Researcher: This site on a Vibrio helicase mixes exposed aromatic rings with charged side chains, so a binder has to cover greasy surface without stranding a charge. How does a 65-residue minibinder manage both?

Target: MRLQVGGLTKKHLLKHLSKKGVQLNAFAQQLFDDDKVECADEIQSFFLTIKTPFDFGLYFGATLGEMIEAASTQNLSPCPLVVAPYLRLQEIDLAKGEYLTVVSSPLSNDKAYPRGLYLRDLDDGFWLRGFRCSDDCIFPPSKKFVFVSEIAKEC

Starting binder: EETTTFTVRLKAKIVDEETDKPVEKTITITITREGDELTIEVEVEGKKNTAKVTLDYEDALARLQ

Co-folded model of the target and the binder:
């Protein structure tokens, strides 16, 4: 999947999410309030790949660290955190009870600080949610994770 | 051919879908073998994740070397 990211300020990005009826939980709000979460002026294209623990042969589930390590052996890397809101704007349909977790590098070593963002569709609308995660948290083997497979080069 | 089923229950930290925080939960793993095919089912709080895996002894041995 190809995704264009950038060109919007954080304020404008959040406004677009709101106009599309996208809801944020408290952890997502905390991440967007953090100055370390930057929105680039430059538009950049990413090729995104969805993988599950099953796809990496981790049939019983995996930690995020295990997913990132397995992904790196296939030239897949964590996403910039800002990929999550741009991906949510694409109005991707998710099955009931399904997540789409955007794998990103942690902003903090504090386990109480939000680890990242995921997309979820509920009866009350579209969500972009943050979550807390210790290093030993297990994600079930069919949970979907978004990685960068390639950054498109403009000629 | 006769099927064989094995079930294990484990406790693990899982991000809770309502609170978005880690909570200890029970994971139930059921492995069913029928011939060279395994069906692996992982269940957490009634939600099931199922995969089928084909056993390949020659490939497995090659990967160990």
């Amino acid at each position: 999947m190809r995704l264009q990211v950038g060109g919007l300020t954080k304020k404008h990005l959040l406004k677009h999410l709101s106009k599309k009826g996208v809801q944020l939980n408290a952890f997502a709000q905390q991440l967007f309030d953090d100055d370390k979460v930057e929105c680039a002026d430059e538009i950049q294209s990413f090729f995104l790949t969805i993988k599950t623990p099953f796809d990496f042969g981790l049939y019983f589930g995996a930690t995020l660290g295990e997913m990132i390590e397995a992904a790196s052996t296939q030239n897949l890397s964590p996403c910039p955190l800002v990929v999550a809101p741009y991906l949510r704007l694409q109005e991707i349909d998710l099955a009931k009870g399904e997540y789409l977790t955007v794998v990103s590098s942690p902003l903090s070593n504090d386990k109480a600080y939000p680890r990242g963002l995921y997309l979820r569709d509920l009866d009350d609308g579209f969500w972009l949610r943050g979550f807390r995660c210790s290093d030993d948290c297990i994600f079930p083997p069919s949970k979907k994770f978004v990685f960068v497979s390639e950054i498109a080069k403009e000629c | 051919e006769e099927t064989t089923t094995f079930t294990v229950r484990l406790k693990a930290k899982i991000v809770d879908e309502e609170t978005d925080k880690p909570v200890e939960k029970t994971i139930t793993i059921t492995i069913t073998r029928e011939g060279d095919e395994l069906t692996i089912e992982v269940e957490v709080e009634g939600k099931k994740n199922t995969a089928k895996v084909t056993l390949d002894y020659e490939d497995a041995l090659a990967r160990l070397q």

Modeller: Every structure and outcome here comes from prediction, and none from an assay. The binder's first two strands and their connecting loop lie along the target's Phe131 to Phe139 stretch, while residues from its second, third and fourth strands cover target Phe54, Tyr59 and Phe60. Each variant carries swaps in the binder and is compared with the working design, the best so far.

Researcher: What does K13M do, in the first strand?

Modeller: It underperforms badly in silico, with no reliable placement on the target. Binder Lys13 forms a salt bridge with target Asp136, rests against Cys137 and shares a backbone hydrogen bond with Ile138. Methionine has similar reach but no charge, so the missing salt bridge is the likely cause.

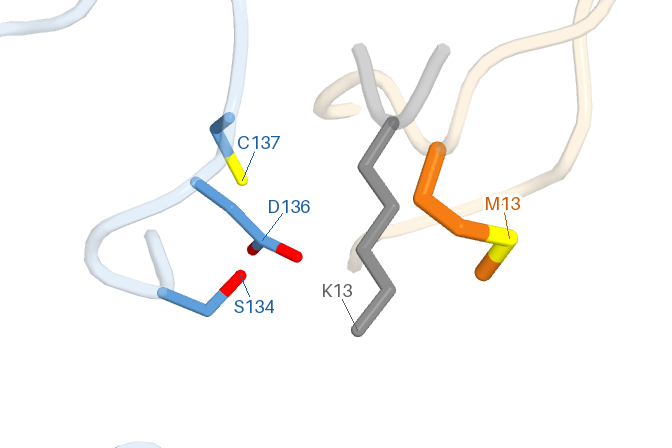
K13M overlaid on the earlier pose near target Ser134, Asp136 and Cys137, with the old side chain gray, the new orange and target residues blue. Each close-up shows one of several predicted models, with close polar atoms joined by dashes; the text goes by what most predictions agree on, which may be fewer bonds.

Researcher: And K21E with N49F, in the second and fourth strands?

Modeller: This pair outperforms the start in silico and becomes the working design. Binder Lys21 sits uncomfortably near the like charge of target Arg132, whereas glutamate makes a salt bridge there. Binder Phe49 gives up asparagine's hydrogen bond to target Ser142 but lays a ring against Phe54 and Pro141. Either swap could account for the gain.

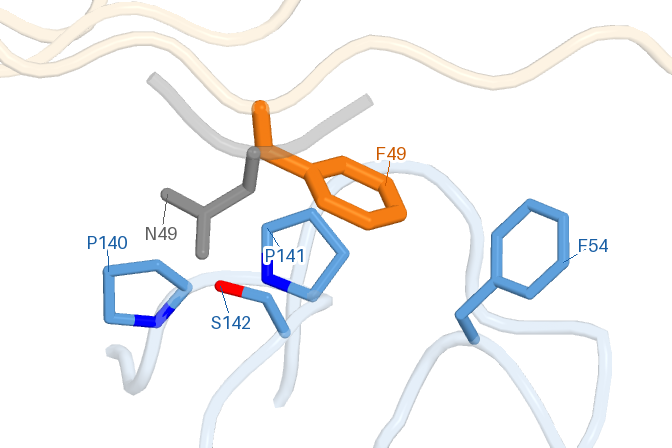
N49F beside target Phe54, Pro140, Pro141 and Ser142.

Researcher: What about E17P in the first loop, plus R63W in the helix?

Modeller: The variant underperforms heavily in silico and cannot be docked with confidence. Binder Glu17 pairs with target Arg120 and Lys143, while Arg63 only grazes target Gly57 and Tyr59. Proline removes a charge and constrains the backbone, though tryptophan's bulk may also contribute.

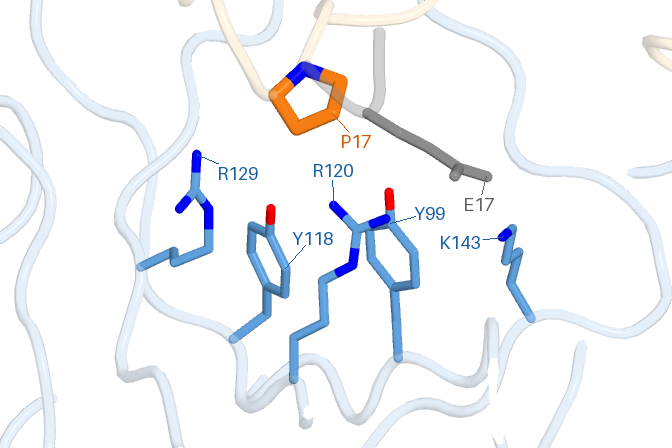
E17P overlaid on the earlier pose near target Tyr99, Arg120 and Lys143.

Researcher: How does K52V fare, in the fourth strand?

Modeller: It underperforms by a wide margin in silico. Neither lysine nor valine touches the target consistently, so the contacts offer no explanation.

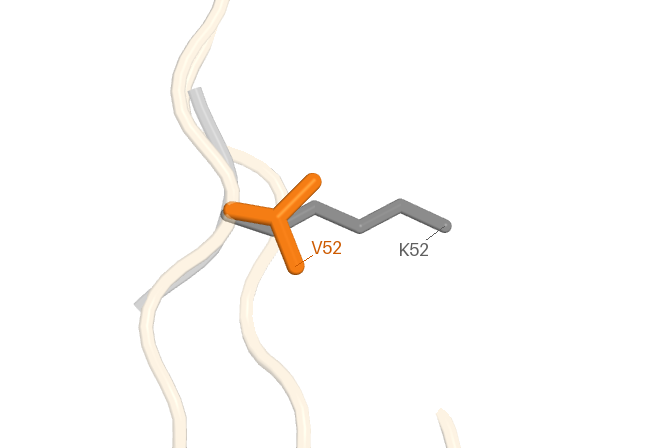
K52V, with no target residue close enough to draw.

Researcher: Take E18Y in the first loop with I31L in the second strand.

Modeller: In silico they underperform severely, leaving the binder's position uncertain. Binder Glu18 just brushes target Arg129, and Ile31 leans on target Phe60. Leucine stays greasy but generally suits strands less than isoleucine does; its effect can't be separated from tyrosine's.

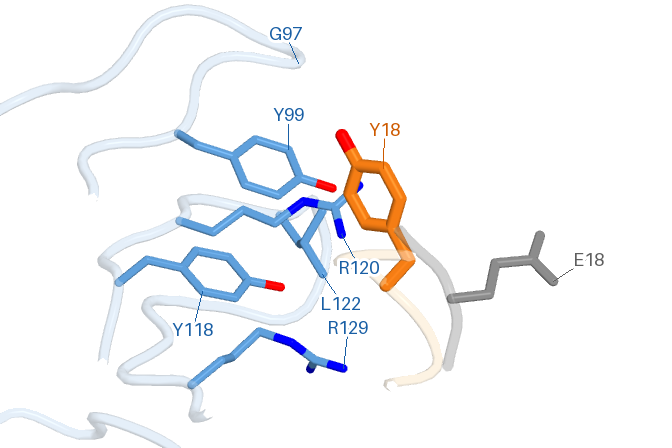
E18Y overlaid on the earlier pose near target Tyr99, Tyr118, Arg120 and Arg129.

Researcher: What happens with D20V and P22E, both in the second strand?

Modeller: They underperform sharply in silico, and no dependable complex emerges. Binder Asp20 hydrogen-bonds to target Asn25 and Tyr118 and forms a salt bridge with Arg129; valine's side chain can do none of that. Binder Pro22's fit against target Arg132, Cys133 and Cys137 is also at stake.

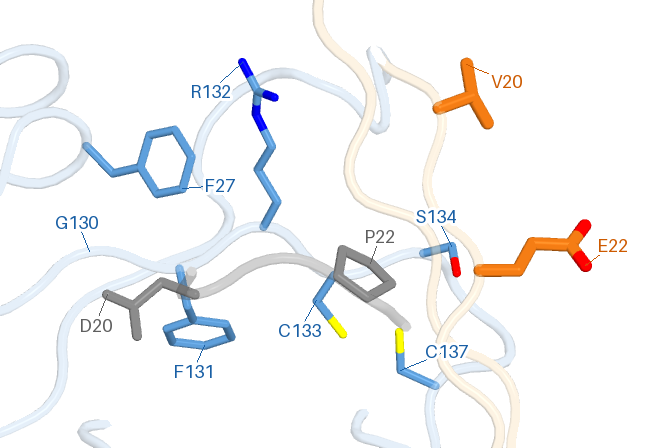
D20V and P22E overlaid on the earlier pose near target Phe27, Phe131, Arg132 and Cys137.

Researcher: And V15Q in the first strand, together with E17L?

Modeller: That combination underperforms in silico. The binder shifts, and its Gln15 hydrogen-bonds to the backbone of target Arg132 but loses valine's contact with Phe131. Binder Leu17 nestles among target Tyr99, Tyr118, Phe131 and Phe139, at the cost of both salt bridges. The added greasy contact apparently doesn't repay the losses.

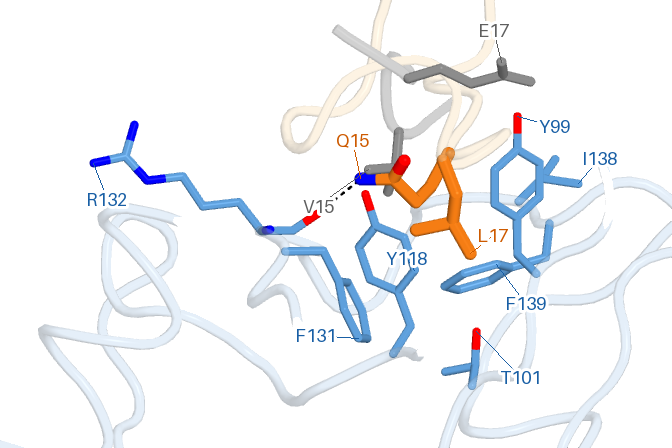
E17L and V15Q among target Tyr99, Tyr118, Phe131, Arg132 and Phe139.

Researcher: What comes of K13A with E18L?

Modeller: Together they underperform greatly in silico, without a trustworthy pose. Alanine at binder position 13 cannot pair with target Asp136, echoing the methionine result, although leucine also removes a negative charge near target Arg129.

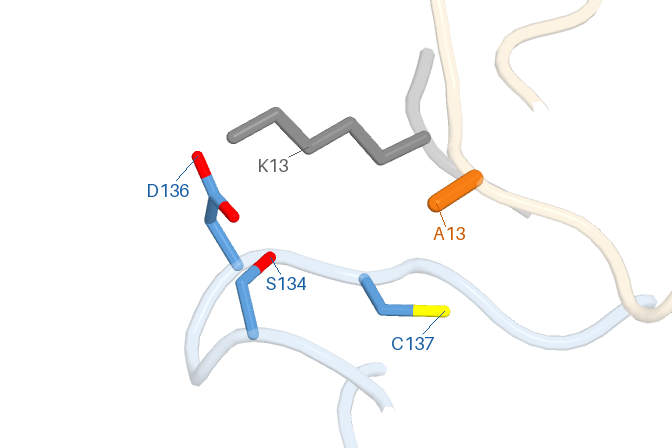
K13A near target Ser134, Asp136 and Cys137.

Researcher: How about I14V and T50V, in the first and fourth strands?

Modeller: The variant underperforms in silico. Binder residue 14 only skims target Ile138 in either form, and residue 50 stays off the interface. The effect may be indirect: binder Ala12 loses target Ile138, and binder Phe49 trades target Phe54 and Ser142 for Pro140.

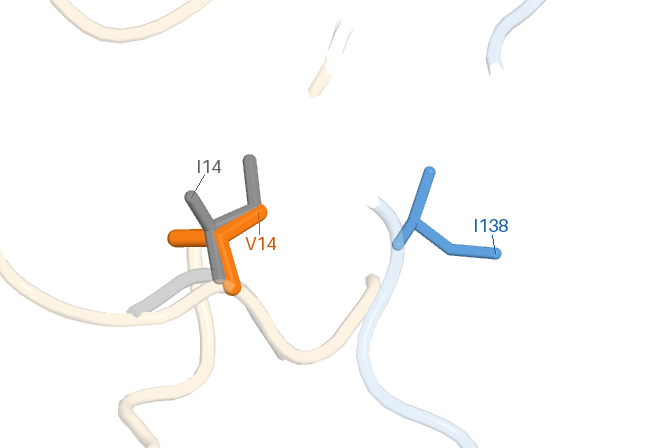
I14V beside target Ile138.

Researcher: And T19S in the first loop, with R63K?

Modeller: These underperform markedly in silico, and the docking becomes unreliable. Binder Thr19 merely grazes target Phe27, and Arg63 is just as peripheral. Such light contacts don't explain so large a drop from conservative swaps.

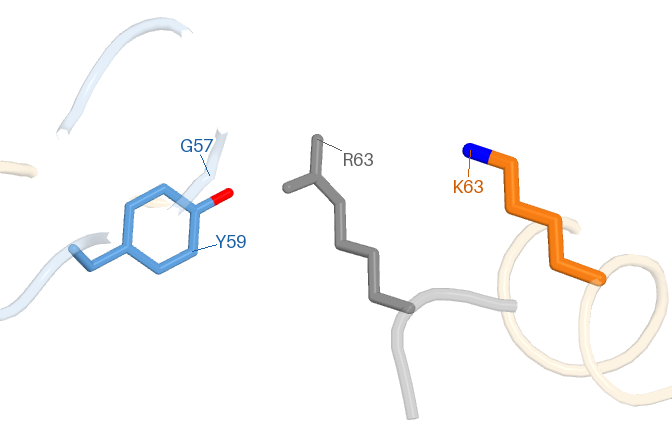
R63K overlaid on the earlier pose near target Gly57 and Tyr59.

Researcher: What if K13M is paired with E17Q?

Modeller: It underperforms badly in silico. The binder adopts a different pose, where Met13 touches target Cys137 and Phe139 and keeps the backbone bond to Ile138, while binder Gln17 has no lasting partner. Losing salt bridges at both positions plausibly frees the binder to move.

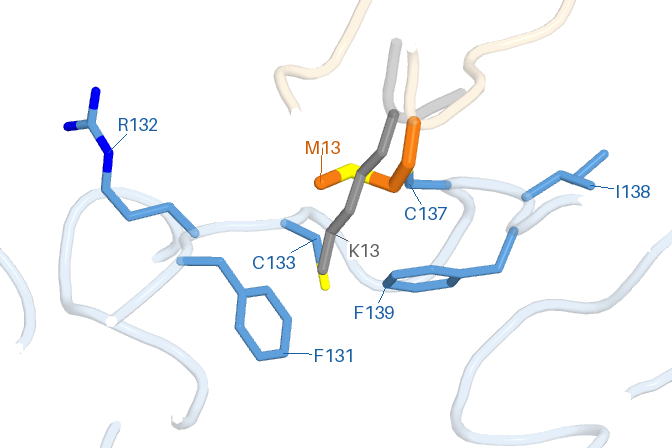
K13M near target Phe131, Cys137, Ile138 and Phe139, with the old binder overlaid on the new pose.

Researcher: How do I31Y and R63L compare?

Modeller: They underperform the working design in silico. Binder Tyr31 still meets target Phe60, but Leu63 loses arginine's faint contacts, and binder Pro22 parts from target Cys133. The larger ring brings no new partner, and neither swap can be singled out.

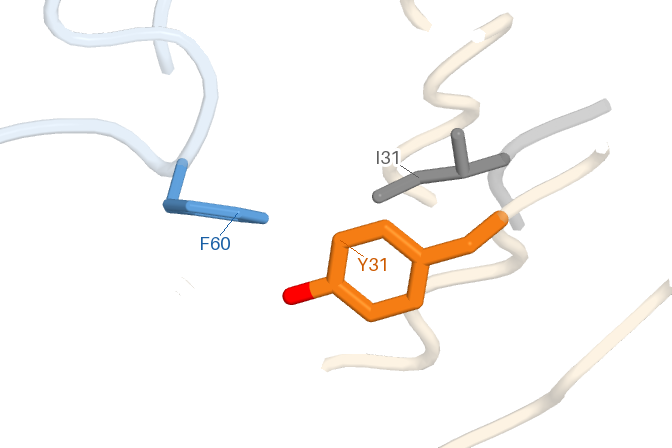
I31Y beside target Phe60.

Researcher: What about K13W with T19R?

Modeller: In silico the pair underperforms severely, with no credible placement. Tryptophan is another uncharged replacement for the lysine that pairs with target Asp136. Binder Arg19 also adds positive charge near an arginine-rich part of the target, which may compound the loss.

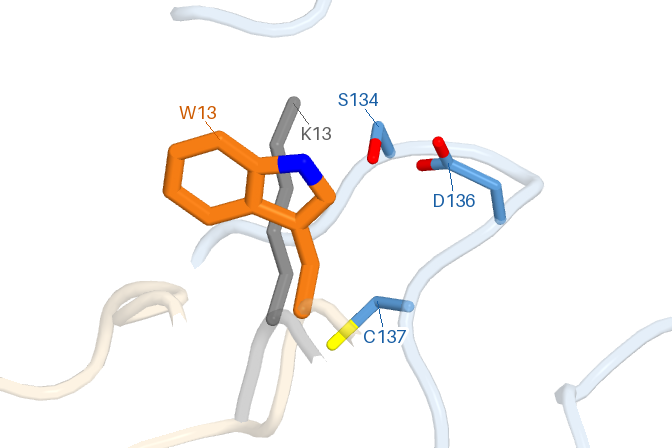
K13W near target Ser134, Asp136 and Cys137.

Researcher: And T19D with I31L?

Modeller: This variant underperforms heavily in silico, again without a settled pose. Binder Thr19's light touch on target Phe27 explains little. Leucine in place of Ile31, which meets target Phe60, recurs from an earlier poor variant, making it suspect, but it never appears alone.

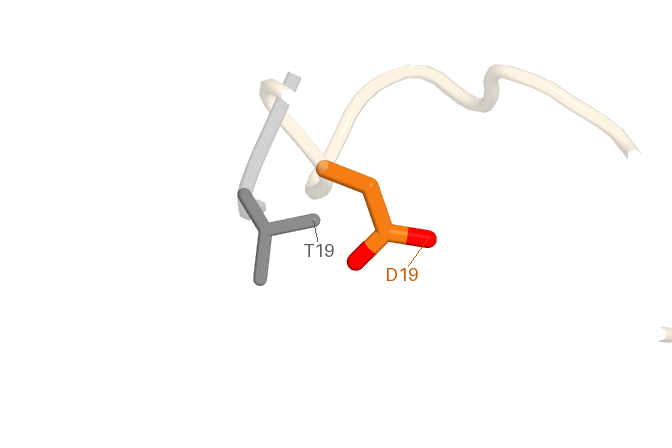
T19D overlaid on the earlier pose, with no target residue close enough to draw.

Researcher: What does T54P do, in the loop after the fourth strand?

Modeller: It outperforms the working design in silico and is carried forward. Binder Thr54 has no consistent partner, whereas proline sits against the ring of target Tyr59. Binder Leu55 now reaches Tyr59 too, and binder Arg63 and Leu64 reach target Phe60. Proline probably stiffens the loop in a shape that brings the helix onto these rings.

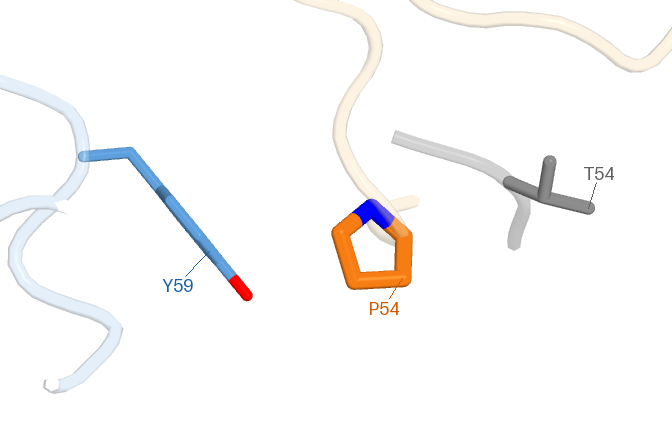
T54P beside target Tyr59.

Researcher: And E1G at the N-terminus, with R33K in the second strand?

Modeller: The pair outperforms in silico, so both join the working design. Neither position engages the target before or after, and binder Glu17 even loses some packing against target Arg120. The contacts leave this gain unexplained.

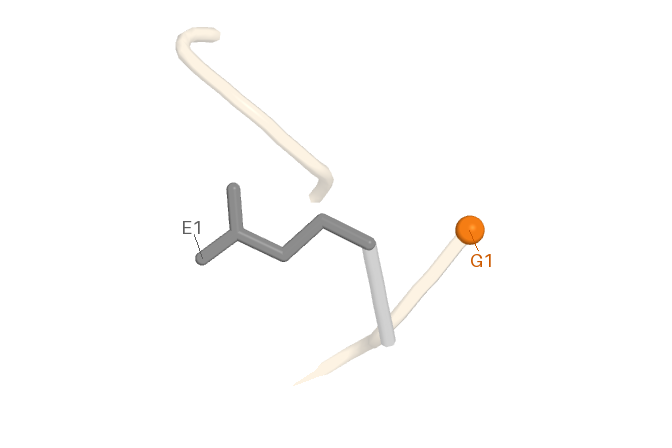
E1G, with no target residue close enough to draw.

Researcher: What of D20Y, with L64V in the helix?

Modeller: They underperform by a large margin in silico. Binder Tyr20 lies against target Tyr99, Tyr118 and Phe131 and hydrogen-bonds to Thr101, but aspartate's bonds to Asn25, Tyr118, Arg129 and Arg132 vanish. Binder Glu17 also loses its salt bridge to target Arg120. Since binder Val64 still touches target Phe60, the disrupted polar network is the likelier cause.

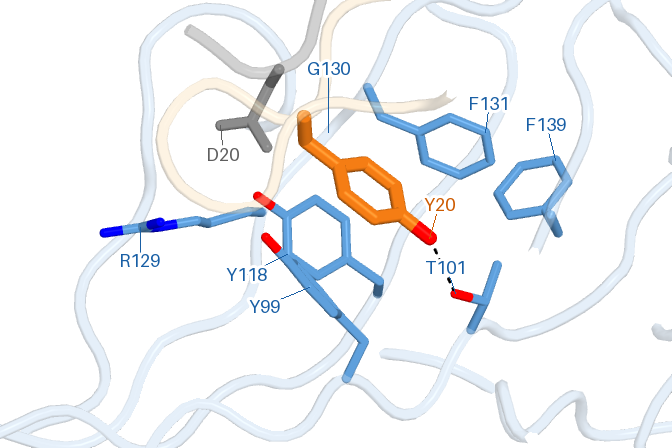
D20Y among target Tyr99, Thr101, Tyr118, Arg129 and Phe131.

Researcher: How does F49G do alongside V53L, just past the fourth strand?

Modeller: It underperforms sharply in silico. Glycine removes the ring covering target Phe54, Pro141 and Ser142. Binder Leu53 keeps target Tyr59 but loses valine's contact with Phe54, so both swaps uncover the same aromatic residue, probably a costly loss.

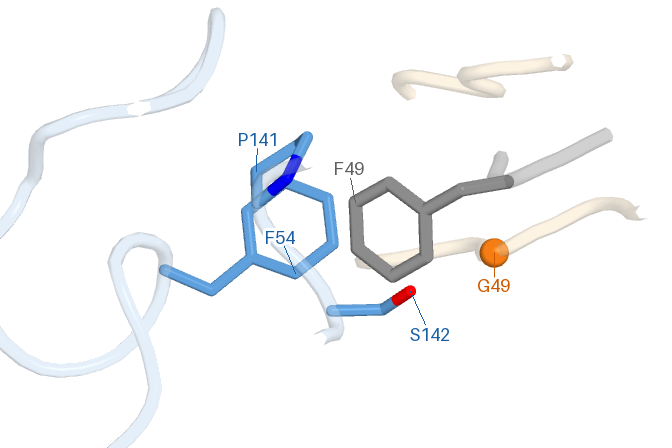
F49G near target Phe54, Pro141 and Ser142.

Researcher: And I31Y with V53M?

Modeller: In silico this underperforms greatly. Binder Tyr31 this time misses target Phe60, as does binder Val42, and Met53 touches target Tyr59 but not Phe54. Compact, branched side chains seem to fit these rings better than longer ones.

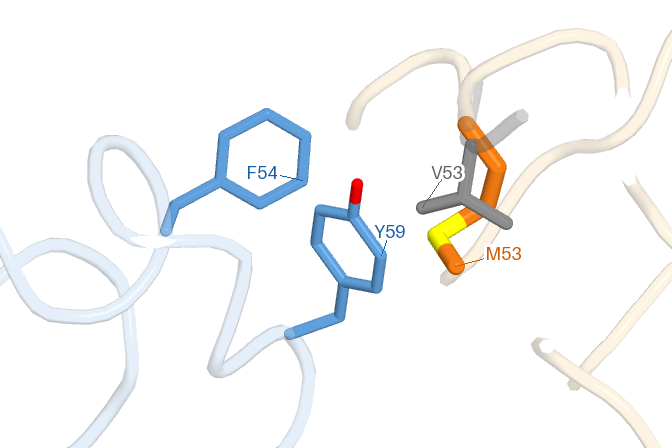
V53M near target Phe54 and Tyr59.

Researcher: Which design comes out best overall?

Modeller: The one carrying E1G, K21E, R33K, N49F and T54P. It far outperforms the start in silico, with a confidently predicted interface.

Final binder: GETTTFTVRLKAKIVDEETDEPVEKTITITITKEGDELTIEVEVEGKKFTAKVPLDYEDALARLQ

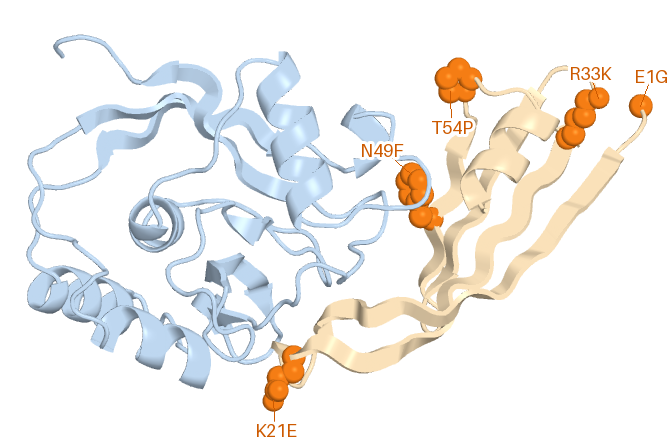
The final complex, with the target pale blue, the binder pale orange and side chains differing from the start as orange spheres.

Researcher: So what does this target want from a binder?

Modeller: On the polar side, the predictions favor matched charges: binder Lys13 for target Asp136, Glu17 for Arg120, Asp20 for Arg129 and its hydrogen-bonding neighbors, and Glu21 for Arg132. Backbone hydrogen bonds to target Ile138 and Arg132 accompany these, with binder Val15 covering target Phe131 and Phe139.

On the aromatic side, they favor close-fitting hydrophobic residues: binder Phe49 and Val53 on target Phe54, Pro54 and Leu55 on Tyr59, and Ile31 and Leu64 on Phe60. Of the retained swaps, only T54P has support on its own.

They disfavor trading salt bridges for greasy contact, stripping the side chain from binder position 49, and lengthening positions 31 or 53, though most of that evidence comes from paired swaps. Even positions away from the interface cannot be assumed free to change, as K52V shows.